Side-chain choices for a minibinder against a bacterial lipoprotein-sorting protein

This site on a bacterial outer membrane lipoprotein-sorting protein mixes aromatic and aliphatic side chains with lysines, arginines and glutamates, so a binder has to cover greasy surface while accommodating the charges beside it. Our binder has 68 residues and two helices.

Target: MKFWCLALLLFFSSHAQAQTPGNPDTNISLSQILDRMMARNEVQQRKLLEFRAQRKFYAINSRFKTDSTMHVQTTFRRPDEMQSTVTSQEGSKLIRSRVFDRILEAESETHTRKAKQLVDIIPANYSFQLEGSEECNGRACFHLTISPKRRDKYSLDGEVWIDAEDYSIVRIHGSPAKRPSFWTLHTEIDRRYRKINDMWLPDRLDSSSNILIAGQSVLSIEYSYESVQTATEDRKN

Starting binder: DDDEESDETQLIKSKILIKLNNILNKAEEKERKGEGGEENKRRIFKVKEIMMDIIFVRDYDFLAFFLM

In silico complex, binder last:
């Protein structure tokens, strides 16, 4: 076995060449993924001029056997104008005021560019670890775990999926970094995005909480886009 | 007002929730046995309302940053 080191080098070289540059899925480093994600985020912020969406909020608690449904029209205009108008509400007024209105209030507090720099899932706010590649909603994705660098009420421990073609976050799954209260024992969150007019926009949020004495609370928010307007930067001036 | 409730306040509220749940369980048992009247139904409703008002405070702030 005089050439064992040489055979190992040839095998290693062939393996490395089989994972060639130009395949977006297989040979990219974590830092490259994150750099591309940041570049994609900038492109989307520049190109997304406005959208209008109808959102359906639904929440139910199993112990009290009560629920609420709320419909919200949400408009966004670049760079950071966001407005939400409640168009209807049925069921529990306490769920409306303590859950739904609080979500809208929190969104109003965090949608500005300066606030987003403090809360967004980006390297300034989170540590990332690449776990691998997998399919997510029929597309190739990188699967990453995330941990917040500062543990506050907006922070999340969990995982993200980054689309391997577009480098957008397309799914977030996790738990609040801080328990919301002593009586909320565990909360899971699943947020999904979908691609509309070359933009990755929120599609659905699901959340489930186990609450001391009060059983399970379930929340969902579904998005239905009426219009999405983007810049025509692909045209030559 | 974005301040979190103190640990001490949350502990007191948790103890209150336990006591309210005992009251609710007894009222619901009375209702199941057919021993409840209109007053017991109002008690069930009111106790549930107080418990929900305590429980659902700022539980969802962490959802706001996921718009984009």
């Amino acid at each position: 076995m005089k050439f064992w080191c040489l055979a190992l080098l040839l095998f290693f070289s062939s393996h490395a060449q089989a994972q060639t540059p130009g395949n977006p899925d297989t040979n990219i480093s974590l830092s490259q993924i994150l750099d591309r994600m940041m570049a994609r985020n900038e492109v989307q912020q520049r190109k997304l001029l406005e959208f209008r969406a109808q959102r359906k909020f639904y929440a139910i608690n199993s112990r009290f056997k009560t629920d609420s449904t709320m419909h919200v029209q949400t408009t966004f205009r670049r760079p950071d104008e966001m407005q939400s108008t409640v168009t209807s509400q049925e069921g529990s007024k306490l769920i409306r005021s303590r859950v739904f209105d609080r979500i809208l209030e929190a969104e109003s507090e965090t949608h500005t560019r300066k606030a987003k720099q403090l809360v967004d899932i980006i390297p300034a706010n989170y540590s990332f670890q690449l776990e691998g590649s997998e399919e997510c909603n029929g597309r190739a994705c990188f699967h990453l775990t995330i941990s917040p660098k500062r543990r506050d009420k907006y922070s999340l421990d969990g995982e993200v999926w980054i689309d391997a073609e577009d480098y957008s976050i397309v799914r977030i799954h996790g738990s609040p970094a801080k328990r919301p209260s002593f009586w909320t024992l565990h909360t899971e969150i699943d947020r999904r995005y979908r691609k509309i007019n070359d933009m990755w926009l929120p599609d659905r949020l699901d959340s489930s909480s186990n609450i001391l004495i009060a059983g399970q609370s379930v929340l969902s928010i579904e998005y239905s886009y009426e219009s999405v307007q983007t810049a025509t930067e692909d045209r030559k001036n | 007002d974005d301040d979190e409730e103190s640990d001490e306040t949350q502990l007191i509220k948790s103890k209150i929730l336990i006591k309210l749940n005992n009251i609710l369980n007894k009222a619901e048992e009375k209702e199941r046995k057919g021993e409840g009247g209109e007053e017991n139904k109002r008690r069930i409703f009111k106790v549930k309302e107080i418990m929900m008002d305590i429980i659902f405070v700022r539980d969802y702030d962490f959802l706001a940053f996921f718009l984009m």

All structures and outcomes here come from computation, not experiment. Each round compares one binder substitution with the working design, the best variant so far.

We begin with Q10S, in the first helix, and the binder is predicted to hold the target as before. Gln10 hydrogen-bonds to the backbone of target Phe182 and lies against Phe182 and Trp183. Serine keeps only the Phe182 packing, so the hydrogen bond seems dispensable.

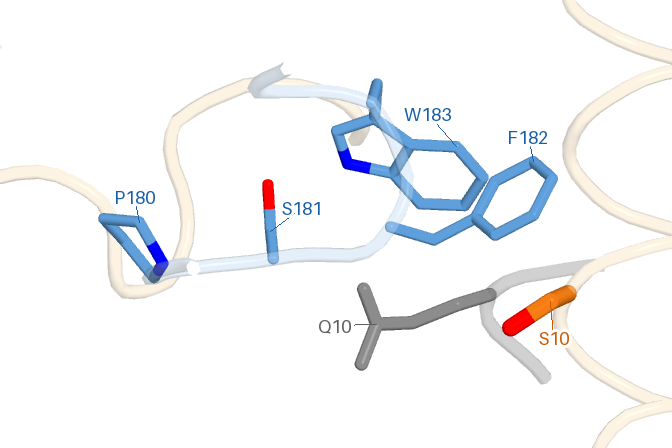
Q10S, with the old side chain gray, the new one orange, and target residues including Phe182 and Trp183 blue. Throughout, dashed lines are the polar contacts of just the one model drawn; the description keeps to bonds found in a majority of the models.

Following E4Y, in the N-terminal loop, modelled binding is unchanged. The salt bridge to target Lys178 gives way to packing against Lys153, Lys178 and Pro180, while binder Asp3 pairs with target Lys153. The trade looks even, and Glu4 stays.

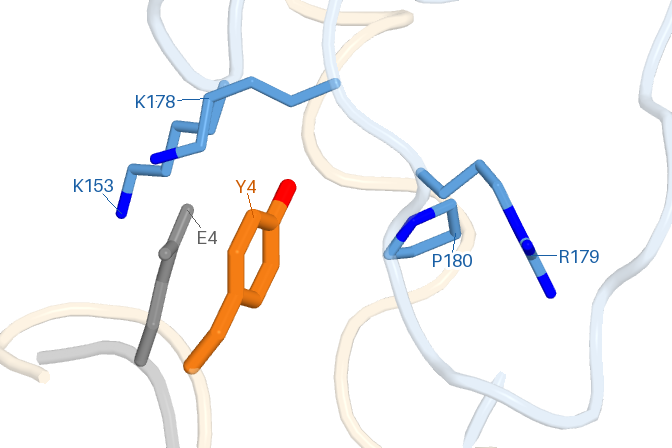
E4Y beside target Lys153, Lys178 and Pro180.

According to the prediction, F62L, in the second helix, binds no differently from the working design. Leucine still reaches target Pro176 and Ile189, exchanging Thr187 and a backbone hydrogen bond with Lys153 for Tyr154 and Leu156. The ring is apparently not essential.

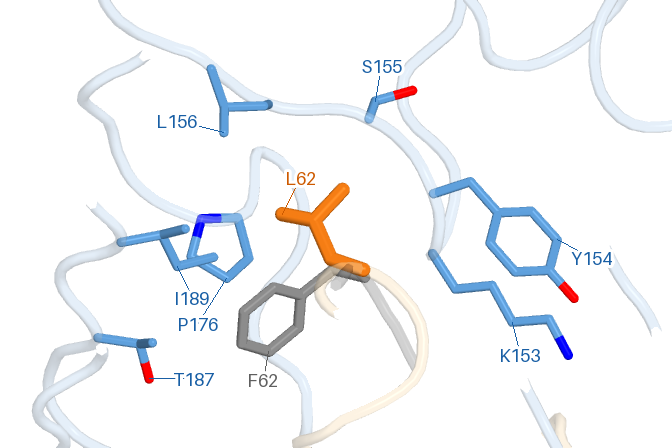
F62L among target Tyr154, Leu156, Pro176 and Ile189.

With S14L applied, predicted binding is enhanced. In the first helix, Ser14 only grazes target Phe182 and Trp183, whereas leucine settles against target Leu212. The longer side chain probably buries nonpolar surface that serine cannot reach. Leu14 joins the working design.

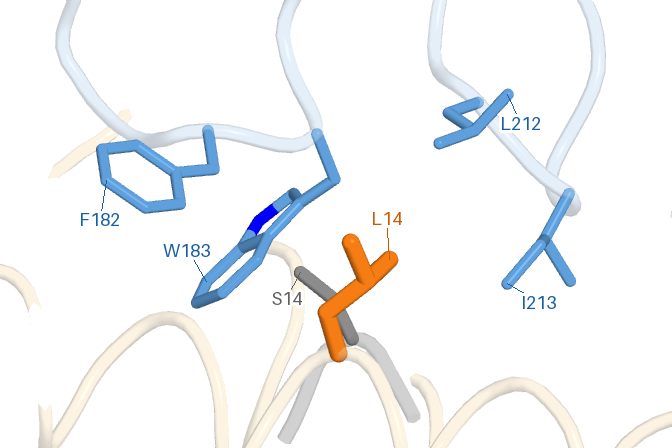
S14L with target Phe182, Trp183 and Leu212.

For M68V, at the C-terminus, computed affinity stays level with the working design. Methionine touches target Phe51 and Met82 and makes a backbone hydrogen bond to Lys116, while valine merely brushes target Asp120. These terminal contacts seem to count for little, and Met68 remains.

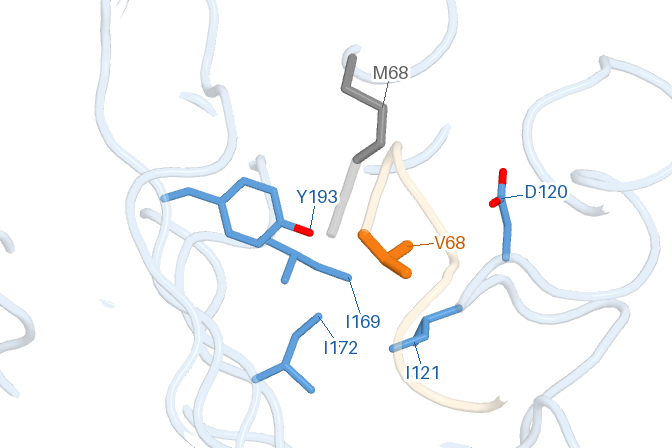
M68V near target Asp120 and Tyr193, with the old binder laid onto the new pose.

Put simply, E4D is expected to leave the binder sticking just as before. The shorter aspartate still forms the salt bridge to target Lys178, which presumably explains the tie.

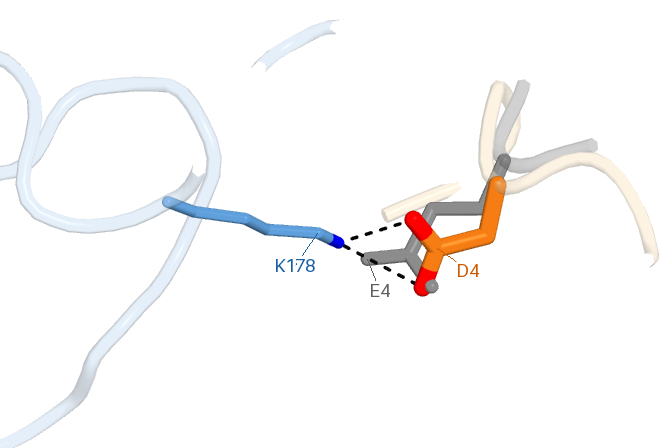
E4D beside target Lys178.

Once F62R is introduced, the binder is predicted to grip more tightly. Phe62 rests on target Pro176, Thr187 and Ile189; arginine lies instead along Lys153 and Pro180. Binder Phe65 gains target Lys153, and binder Phe66 gains target Tyr154 and Ser155, although packing on target Leu205 and Arg191 is lost. Arginine makes no salt bridge here, so repacking is a likelier cause than charge attraction. Arg62 is carried forward.

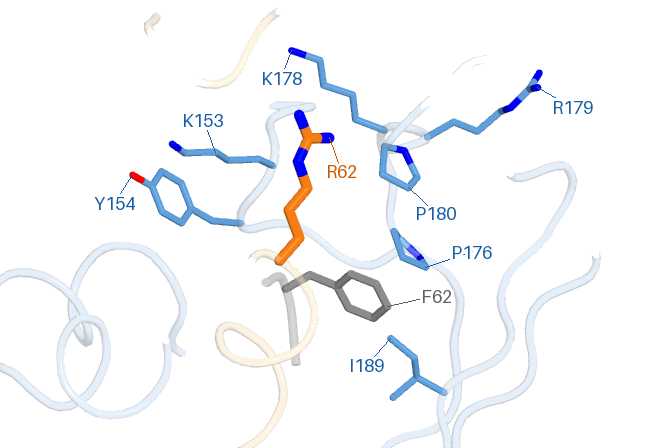
F62R with target Lys153, Pro176, Pro180 and Ile189.

Following L24W, in the first helix, the modelled complex shows impaired binding. Both side chains sit against target Arg63 and Phe64, but the indole may disturb its neighbours. Binder Glu28 loses its salt bridge to Arg63, binder Lys48 its hydrogen bond to the Phe64 backbone, and binder Phe45 its contact with target Leu94.

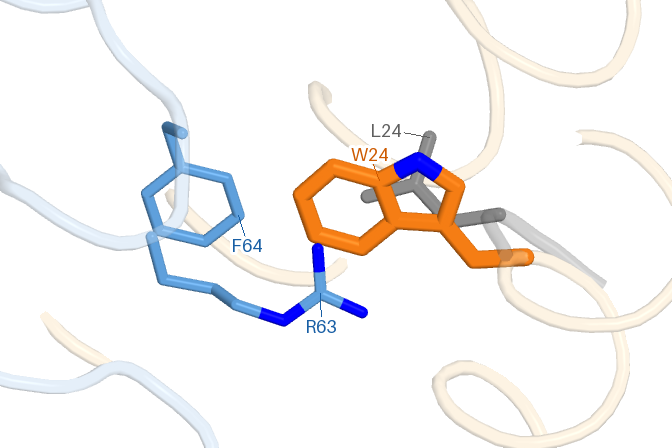
L24W against target Arg63 and Phe64.

The prediction has F65D, late in the second helix, binding worse than the working design. Phe65 spans target Thr110, Val119, Lys153 and Tyr154, and aspartate keeps only Tyr154. Salt bridges elsewhere to target Lys153 and Arg98 also go. A small carboxylate seems a poor replacement for a broad nonpolar face.

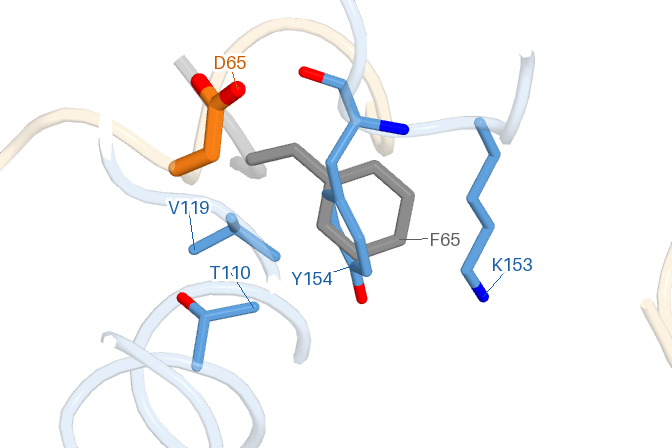
F65D among target Thr110, Val119, Lys153 and Tyr154.

With L67Y applied, computed binding is reduced. At the end of the second helix, Leu67 nestles against target Glu107, Leu205 and Ile221, its backbone hydrogen-bonded to Arg191. Tyrosine gives these up for glancing contacts elsewhere, suggesting that the ring does not fit the same space.

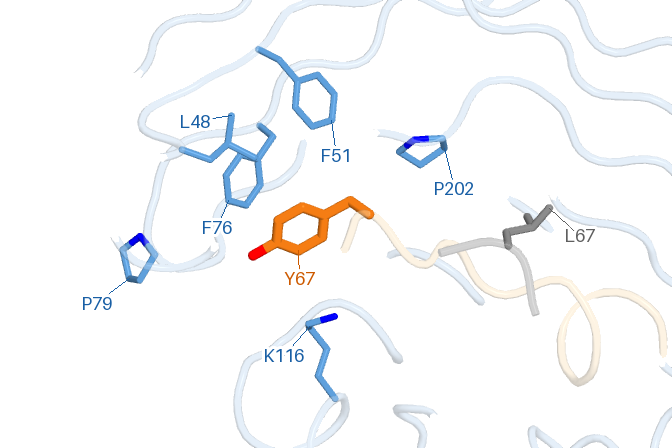
L67Y near target Phe51, Phe76 and Lys116, with the old binder laid onto the new pose.

For F65A, predicted affinity declines from the working design. Alanine touches only target Tyr154, and nothing else at the interface shifts. Losing the ring's packing thus appears costly even when no charge is introduced.

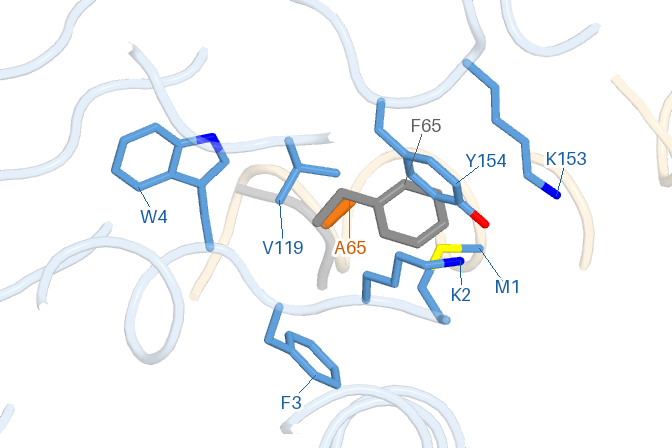
F65A with target Val119, Lys153 and Tyr154.

In short, F65L is expected to make the binder stick less tightly. Leucine keeps target Val119 and Tyr154 and adds Leu156 and a backbone hydrogen bond to Arg191, but drops Thr110 and Lys153. Binder Phe66 also leaves target Ser155 and Ile189. Hydrophobicity alone seems insufficient, and the ring's shape probably matters.

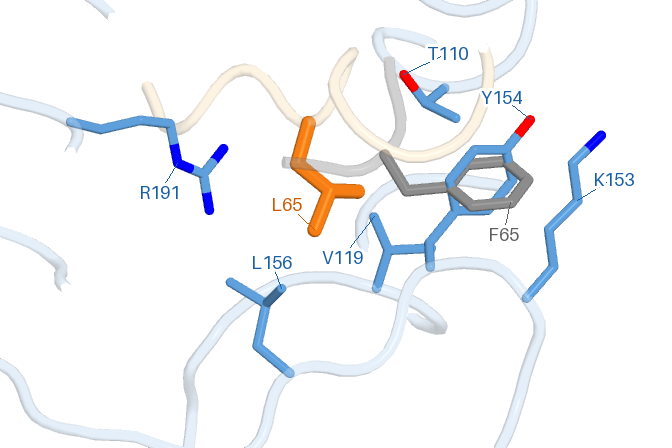
F65L among target Val119, Tyr154, Leu156 and Arg191.

Once A64I is introduced in the second helix, the binder is predicted to hold more loosely. Alanine sits against Ala106 and Glu107 on a target helix; isoleucine touches Ile103 and Ala106. Binder Asp59, Phe65 and Phe66 lose target Pro180, Lys153 and Tyr154 respectively, as though the branched side chain nudges this segment aside. A new hydrogen bond from binder Arg62 to the target Lys178 backbone evidently does not compensate.

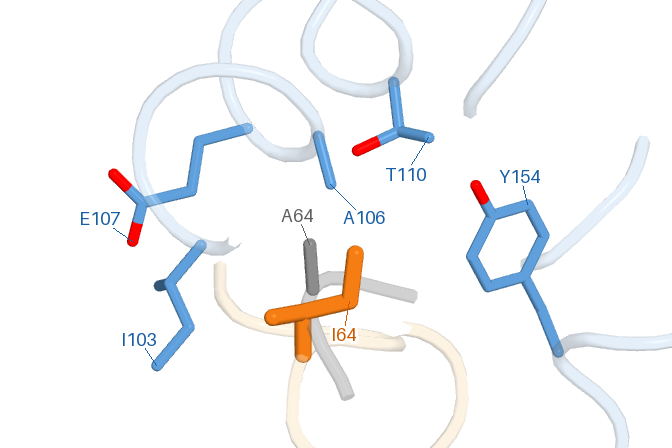
A64I facing target Ile103, Ala106 and Glu107.

Following D61K, also in the second helix, the modelled complex shows improved binding. Aspartate forms a salt bridge with target Arg102, whereas lysine packs along Arg102 and Ala106. Binder Met68 also gains target Lys116 and Val119. Charge alone would argue against this swap, so the added packing may outweigh the lost pair. Lys61 enters the working design.

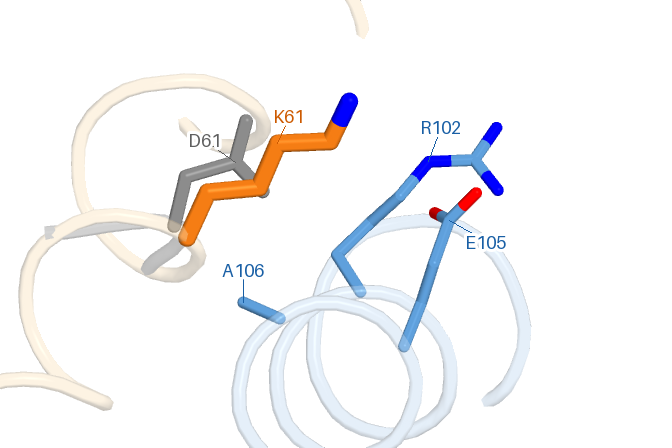
D61K beside target Arg102, Glu105 and Ala106.

According to the prediction, L67W binds worse than the working design. Tryptophan retains target Leu205 and Ile221 and adds packing on Ile103, Arg191 and Leu219, but loses Glu107 and the backbone hydrogen bond to Arg191. Binder Ala64 and Met68 lose target Glu107 and Lys116 respectively. As with tyrosine, extra bulk may unseat the helix end.

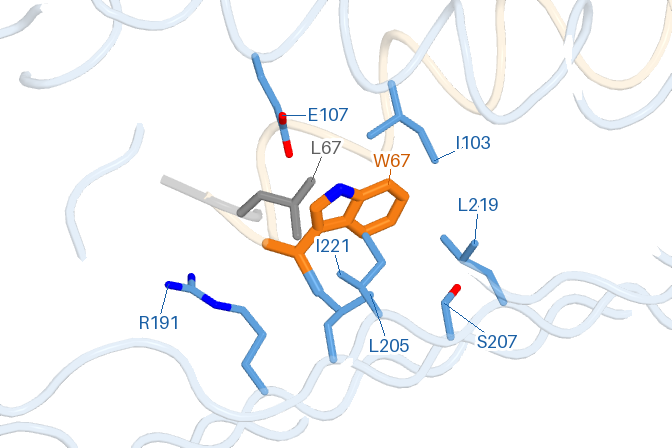
L67W among target Ile103, Arg191, Leu205 and Ile221.

The best design of the series combines S14L, F62R and D61K. It is predicted to bind far better than the start, with a confidently modelled interface.

Final binder: DDDEESDETQLIKLKILIKLNNILNKAEEKERKGEGGEENKRRIFKVKEIMMDIIFVRDYKRLAFFLM

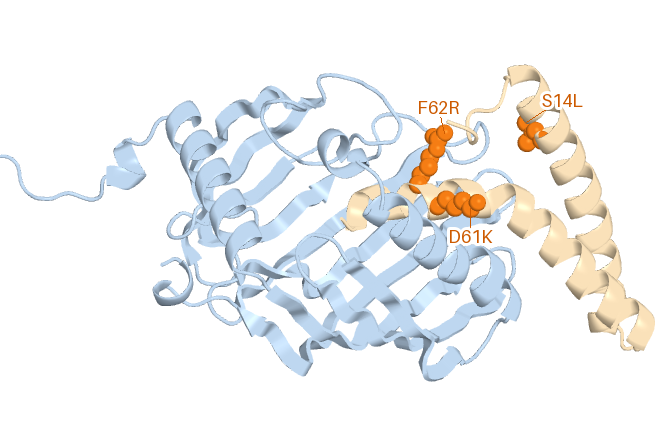
The final complex, with the target pale blue, the binder pale orange, and the S14L, D61K and F62R side chains as orange spheres.

For this target, the predictions favor closely fitted nonpolar packing. Binder Met52, Ile55, Phe56 and Tyr60 cover the surface around target Phe64, Val99 and Ile211, though these positions were not varied. Among the binder side chains compared, the preferences are leucine at 14 to reach target Leu212, phenylalanine at 65 against target Val119 and Tyr154, and lysine at 61 and arginine at 62, apparently for the packing they allow. Positions 4, 10 and 68 tolerate the substitutions tried. The models advise against shrinking binder Phe65 or enlarging binder Leu24, Ala64 or Leu67, where added bulk comes with lost contacts elsewhere.